The target is the UPF0102 protein SAMN05660835_01072 from Desulfurella.

Target sequence: MVFGQNCEHRAVSYLKAQGYVVLLRNFKYKGGEIDIIAKKGNVLIFVEVKGRRNLSFGSAKEAVDQNKQKRIIEGSKLFMLKNNLNENDYNIRFDVITIENNKIEWLQDAFA

Starting minibinder sequence: MSLFDDEDFNEEEMKKKRKKLLKYARKYVKNRGNKKKAKKLLSKIKLRLPDLGQDVDDFTEDDMEHVIEWMIEAMGKE

A model of the two together, with the target as the first chain:
């Protein structure tokens, strides 16, 4: 299992422990991919999972560059279109989960 | 907006795929008391979820229950 896949599995377990239903992992589209899509009640989250090796220079928000943020937002709209979801039914959030050794940090509402 | 950059996206084709998936999801709920039939329906649902961009390969049966309930609520509003 490669480092990124291990981190994603740990992030999934973490979100489930927080009461989230994980709807999908590795949503792929032409513009990129979204690591985890999950919900709790009417809160729908799109999650980027990062290893912590380079977070010494800023917040998790800064670790996801502006171009990647735009691609994730685009992917979320495509996901909702493909699944016939109405944005008015959800509180939409874009989160970052960082994993460094044995520590998981969850930055809720990290961008958008 | 880059929705049109997805060259394989076809709105009518996607509506057809969602409709078929909803049919299996509703049948699953009706037949969850029949283990053999429910398992067969789960297989059909899992086969079609990637068409909607969903990867559920390592989802537990409980995870699938939640996804199926979500699909009926969310997609059944058409």
């Amino acid at each position: 299992m490669v480092f990124g896949q291990n981190c994603e599995h740990r992030a999934v377990s973490y979100l489930k422990a927080q009461g989230y239903v994980v709807l999908l992992r590795n949503f792929k589209y032409k513009g990129g991919e979204i690591d985890i899509i999950a919900k709790k009640g009417n809160v729908l989250i799109f999650v980027e999972v990062k290893g912590r090796r380079n977070l010494s220079f800023g917040s998790a928000k800064e670790a996801v560059d502006q171009n990647k943020q735009k691609r994730i937002i685009e992917g979320s709209k495509l996901f909702m279109l493909k699944n016939n979801l109405n944005e008015n039914d959800y509180n939409i959030r874009f989160d970052v989960i960082t994993i460094e050794n044995n520590k998981i940090e969850w930055l809720q509402d990290a961008f958008a | 907006m880059s929705l049109f950059d997805d060259e394989d996206f076809n709105e009518e084709e996607m509506k057809k795929k969602r409709k078929k998936l909803l049919k299996y999801a509703r049948k699953y709920v009706k037949n969850r008391g029949n283990k053999k039939k429910a398992k067969k329906l789960l297989s059909k649902i899992k086969l079609r979820l990637p068409d909607l961009g969903q990867d559920v390969d390592d989802f537990t049966e409980d995870d699938m229950e939640h996804v199926i309930e979500w699909m009926i609520e969310a997609m059944g509003k058409e």

All structures and outcomes here are computed rather than measured, each effect coming from a comparison of predicted interfaces.

## Design 1: positions 53, 54 and 70

With the binder swaps Gly53Tyr, Gln54Phe and Trp70Ser, the design ranks lower than the start. Two loop residues become aromatic, while helix 5 loses a large ring. Neither binder is placed reliably on the target, so contacts cannot explain the drop.

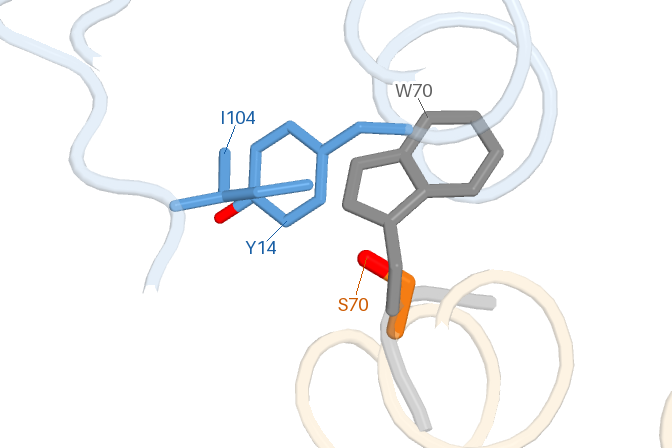
Trp70Ser near target Tyr14 and Ile104, with the old binder laid onto the new pose, the old side chain gray, the new one orange and target residues blue. Dashes in these pictures mark polar contacts in a single prediction; only those that persist from model to model count as bonds in the text.

## Design 2: positions 55 and 78

Asp55Pro and Glu78Met leave predicted affinity about the same as at the start. Both remove a negative charge, one in a loop and one at the binder's C-terminus, but the binding mode remains uncertain.

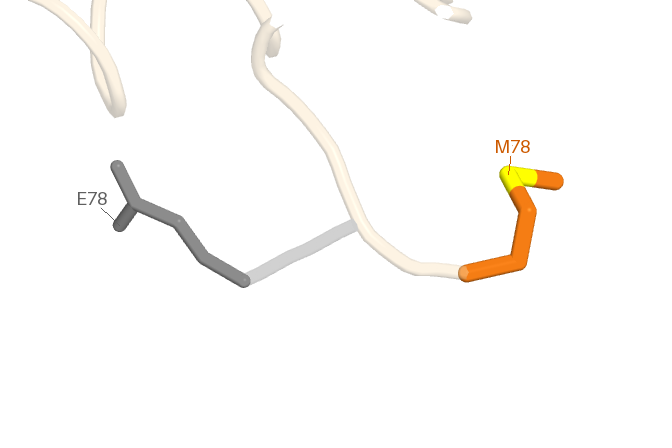
Glu78Met, with the old binder overlaid on the new pose and no target residue close enough to draw.

## Design 3: positions 3 and 78

Pairing Leu3Met with Glu78Met makes no appreciable difference to the ranking. Helix 1 trades a branched hydrophobic side chain for a more flexible one, and still no dependable pose emerges.

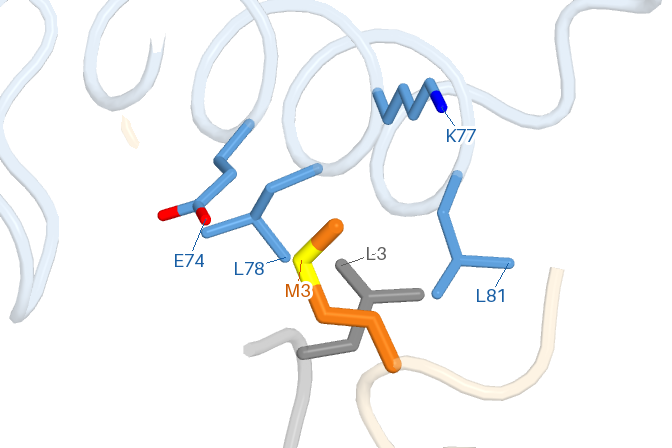
Leu3Met beside target Glu74, Lys77, Leu78 and Leu81.

## Design 4: positions 3 and 70

Together, Leu3Phe and Trp70Asn are expected to hurt. As in design 1, a small polar residue replaces the binder's tryptophan, which may indicate a need for hydrophobic bulk there. Neither design isolates that swap or offers trustworthy contacts.

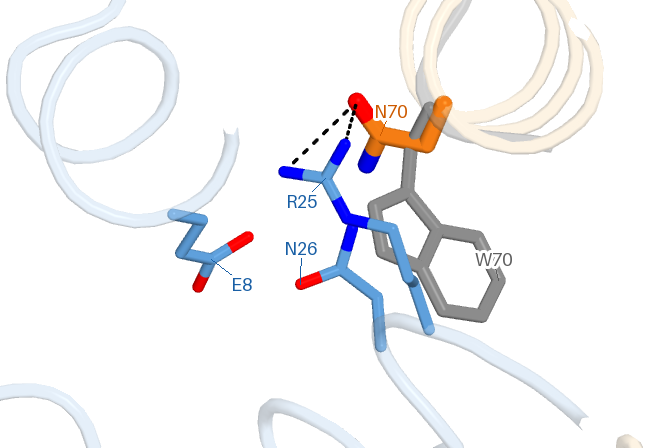
Trp70Asn near target Glu8, Arg25 and Asn26, with the old binder overlaid on the new pose.

## Design 5: positions 52 and 59

The design carrying Leu52Ile and Phe59Met is expected to be a weaker binder than the start. These side chains, in helices 3 and 4, change shape but stay hydrophobic. With the pose unresolved, the cause is unclear.

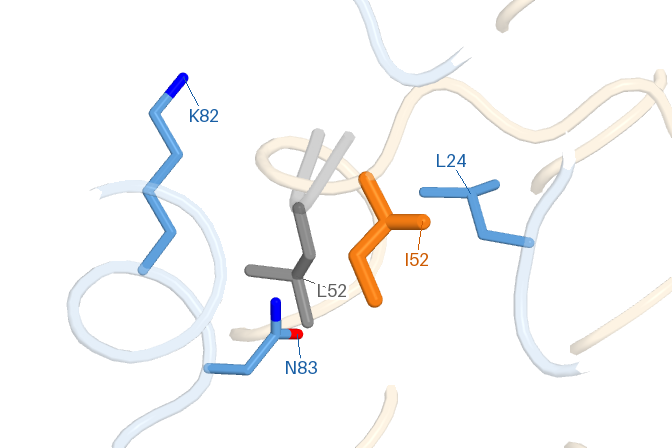
Leu52Ile beside target Leu24, Lys82 and Asn83.

## Design 6: positions 2, 3 and 58

Ser2Arg, Leu3Met and Asp58Glu yield a design that ranks roughly level with the start. Adding positive charge near the N-terminus and lengthening an acid in helix 4 does not settle the binder's placement. The starting sequence remains the best design so far.

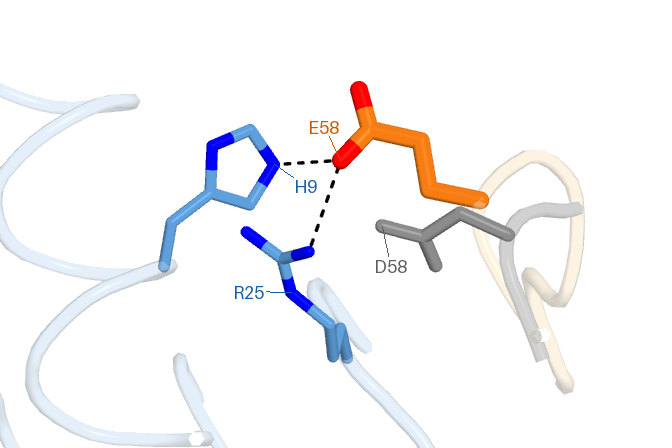
Asp58Glu with target His9 and Arg25.

## Design 7: position 66

The single swap His66Pro is expected to help, and gives the new best design so far. A credible pose appears, with binder Pro66, in helix 5, resting against Val21 on a target strand. Proline's compact nonpolar ring plausibly suits valine better than the more polar histidine does, although its constraint on the backbone may also matter.

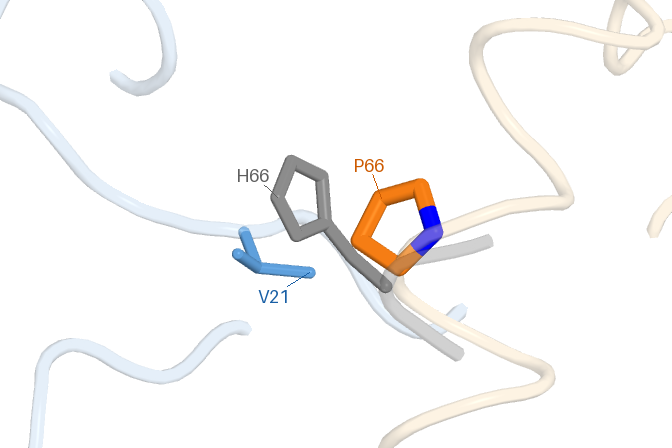
His66Pro next to target Val21.

## Design 8: positions 4, 55 and 70

Adding Phe4Leu, Asp55Asn and Trp70Phe improves the modelled interface, and all three are carried forward. In helix 1, binder Leu4 keeps the phenylalanine's contact with target Leu81 but not with Leu78. In the loop, where Asp55 only grazed the target, Asn55 forms a main-chain hydrogen bond with the backbone of target Arg25.

Binder Phe70 retains packing against target Leu23, Lys39 and Leu85, giving up the tryptophan's contacts with Phe79 and Asn83 and its hydrogen bond to Tyr90. Nearby, binder Ala74 gains a backbone hydrogen bond to target Asn84, while binder Met75 leaves target Asn83. No single swap can be credited.

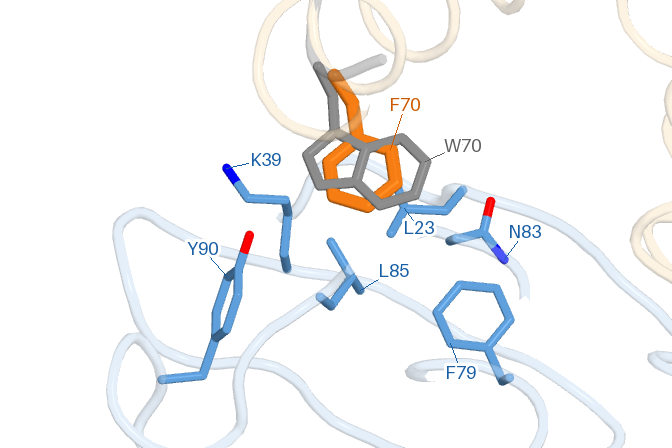
Trp70Phe among target Leu23, Lys39, Phe79, Asn83, Leu85 and Tyr90.

## Design 9: positions 53 and 70

With Gly53Phe and Phe70Trp, predicted affinity is far lower. Previously, binder Gly53 lay lightly against the target around Asn26 to Lys28, and binder Phe70 met target Leu23, Lys39 and Leu85; now the whole pose is uncertain. Since tryptophan is compatible with a defined pose in design 7, suspicion falls on position 53, where a ring may crowd the loop.

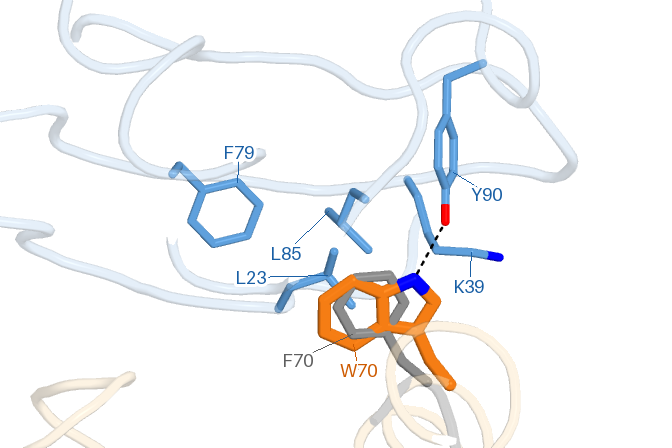
Phe70Trp among target Leu23, Lys39, Phe79, Leu85 and Tyr90.

## Design 10: position 70

Phe70Leu alone ranks lower than design 8. Leucine still reaches target Leu23 and Leu85 but misses Lys39, suggesting that a flat ring better covers the lysine's aliphatic stem. Binder Leu52 gains contact with target Asn83, but binder Asn55, Asp58 and Phe59 lose interactions with target Arg25, His9 and Leu24, respectively.

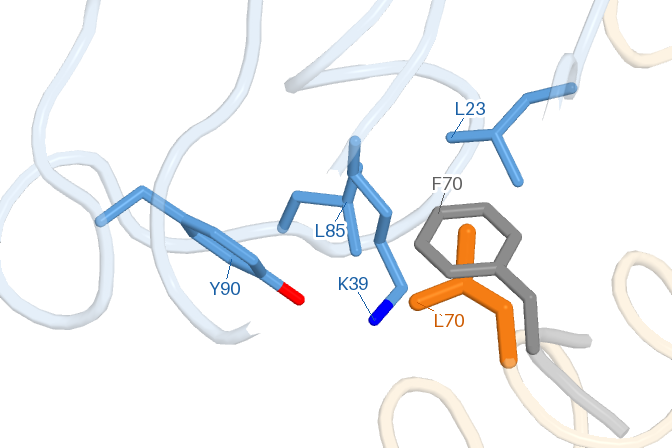
Phe70Leu with target Leu23, Lys39, Leu85 and Tyr90.

## Design 11: positions 52, 54 and 59

After Leu52Met, Gln54Leu and Phe59His, the modelled interface deteriorates, leaving design 8 as the best design so far. Binder position 52 goes from marginal contact to a backbone hydrogen bond with target Asn83. Position 54 loses its own bond to that residue and its packing against target Leu24, keeping only Phe79.

Binder His59 makes no lasting contact, whereas phenylalanine lay along target Val22 to Arg25. Polar links to target His9, Lys16 and Arg25 also disappear. These losses probably outweigh the new bond, but cannot be apportioned among the swaps.

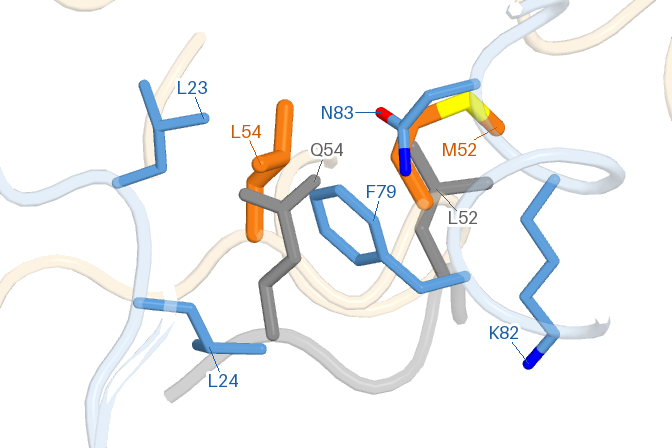
Gln54Leu and Leu52Met near target Leu23, Leu24, Phe79, Lys82 and Asn83.

## Design 12: positions 6 and 59

Asp6Arg and Phe59Gln produce what is expected to be a far stronger binder, and both are kept. In helix 1, Asp6 only brushed target Lys30, whereas Arg6 forms a salt bridge with Glu74 on a target helix. Its neighbours engage too: binder Glu7 lies against target Tyr29 and hydrogen-bonds to the backbone of Gly31, while binder Asp8 pairs with target Lys30.

In helix 4, Gln59 only skims target Leu23 and Leu24, surrendering the phenylalanine's strand packing. Binder Gln54, Asn55 and Asp58 lose hydrogen bonds to target Asn83, Arg25 and His9, respectively. Charge complementarity around helix 1 may more than compensate, though neither swap is tested alone.

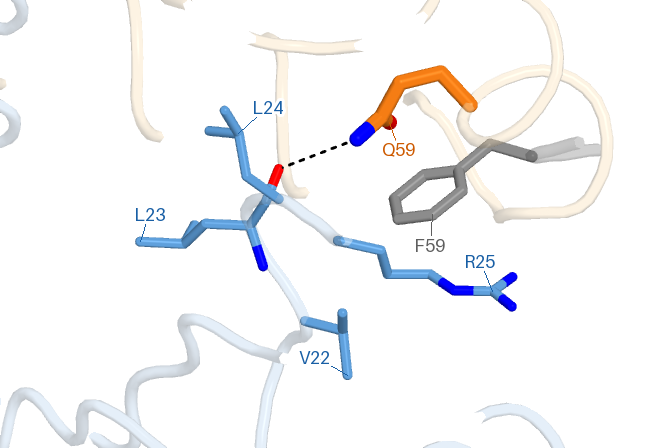
Phe59Gln beside target Val22, Leu23, Leu24 and Arg25.

## Design 13: positions 6, 54 and 59

The combination of Arg6Asp, Gln54Leu and Gln59Leu ranks far lower than design 12. Aspartate cannot maintain the salt bridge to target Glu74, and binder Glu7 loses its hold on target Tyr29 and Lys30. Binder Leu54 still meets target Leu24 but lacks glutamine's hydrogen bond to the Arg25 backbone, and binder Leu59 loses even the light contact of Gln59. A new salt bridge from binder Asp58 to target Arg25 appears insufficient to offset this.

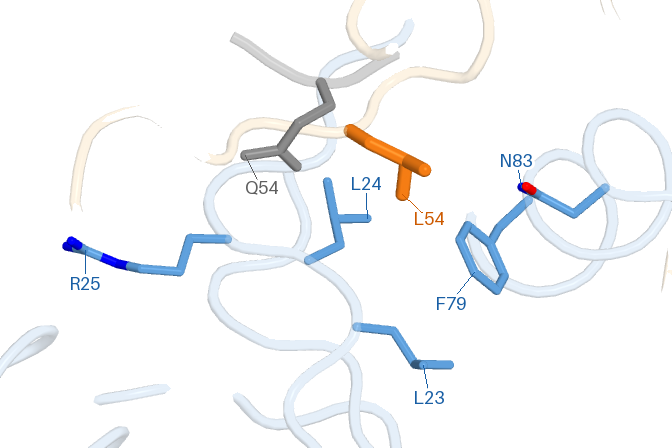
Gln54Leu with target Leu23, Leu24, Arg25, Phe79 and Asn83.

## Design 14: positions 54 and 58

Gln54Leu with Asp58Asn is expected to hurt. Position 54 again keeps target Leu24 but loses the bond to the Arg25 backbone. In helix 4, Asp58 hydrogen-bonded to target Asn26, while neutral Asn58 merely grazes target Arg25. Binder Phe9 also slips off target Leu78. Either missing hydrogen bond could contribute.

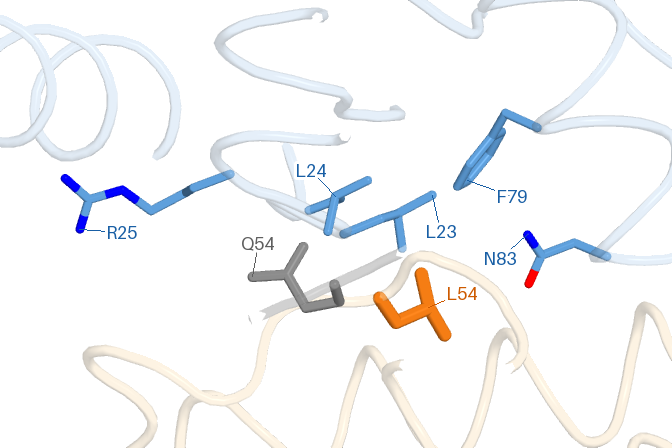
Gln54Leu near target Leu23, Leu24, Arg25, Phe79 and Asn83.

## Design 15: position 54

When Gln54Leu is the only swap, predicted affinity is lower. Leucine settles against target Phe79, in place of glutamine's contacts with Leu24 and the Arg25 backbone, while binder Leu52 and Phe70 pick up target Asn83. The swap is thus unfavorable by itself, probably because a hydrocarbon side chain cannot hydrogen-bond to the strand's backbone.

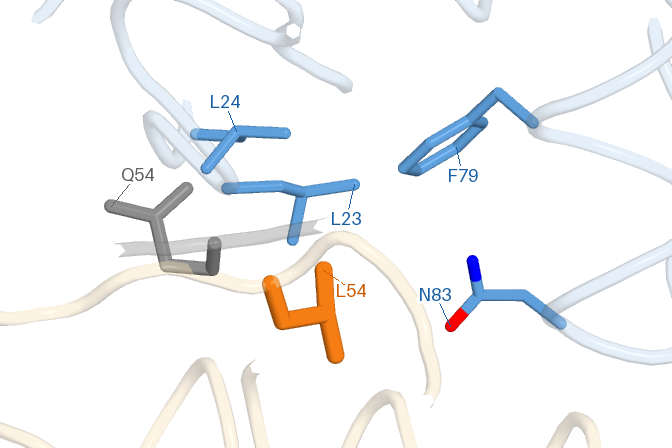
Gln54Leu near target Leu23, Leu24, Phe79 and Asn83, with the old binder overlaid on the new pose.

## Design 16: position 56

Val56Ala leaves the ranking essentially unchanged and is not retained. Neither side chain at this helix 4 position touches the target consistently, which may explain the tolerance. A new contact between binder Val67 and target Leu23 brings no evident benefit.

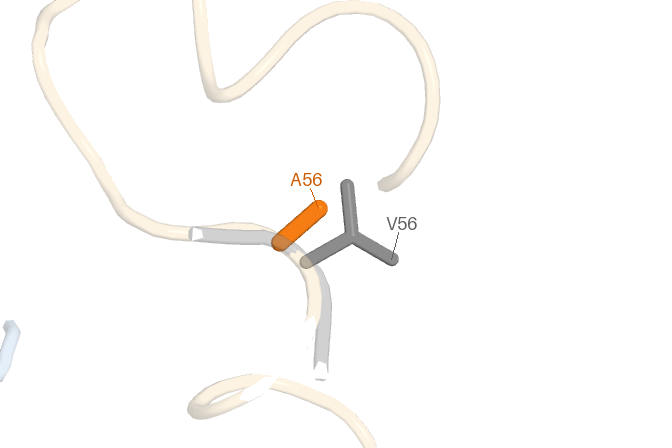
Val56Ala, with no target residue near enough to be shown.

## Design 17: positions 3 and 56

With Leu3Ile and Val56Ala, predicted affinity holds about steady. Isoleucine lies against target Glu74 as leucine did, and position 56 stays out of steady contact. Binder Arg6 adds a backbone hydrogen bond to target Lys30, but neither swap is carried forward.

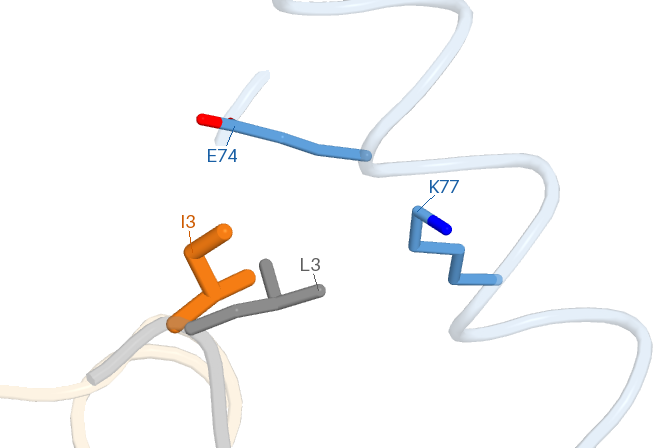
Leu3Ile beside target Glu74 and Lys77.

## What the predictions favor

The overall best is design 12, which ranks far higher than the start and carries Phe4Leu, Asp6Arg, Asp55Asn, Phe59Gln, His66Pro and Trp70Phe.

Final sequence: MSLLDREDFNEEEMKKKRKKLLKYARKYVKNRGNKKKAKKLLSKIKLRLPDLGQNVDDQTEDDMEPVIEFMIEAMGKE

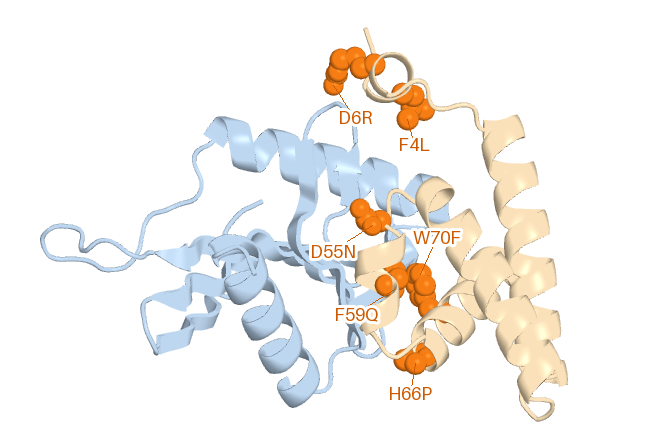
The final complex, with the target pale blue, the binder pale orange and side chains that differ from the start as orange spheres.

The predictions favor complementary charges around binder helix 1: Arg6 for target Glu74 and Asp8 for target Lys30, with binder Glu7 bonding to the backbone of target Lys30 and Gly31. Hydrophobic binder residues Leu4, Phe9 and Met14 cover the target helix at Leu78, Leu81 and Lys82. Binder Arg18 bonds to that helix's backbone, and binder Lys77 pairs with target Asp89.

Along the target's strands, the favored binder has glycine at 53, whose backbone pairs with target Lys28, and hydrogen-bonding glutamine at 54 and aspartate at 58. It places proline at 66 against target Val21, and phenylalanine at 70 against target Leu23, Lys39 and Leu85. Single swaps support the choices at 54, 66 and 70; the others rest on combined swaps or modelled contacts.

Binder positions 3 and 56 appear to tolerate conservative changes. The predictions disfavor leucine at 54 or 70 and, less certainly, an aromatic residue at 53, aspartate at 6 or a small polar side chain at 70.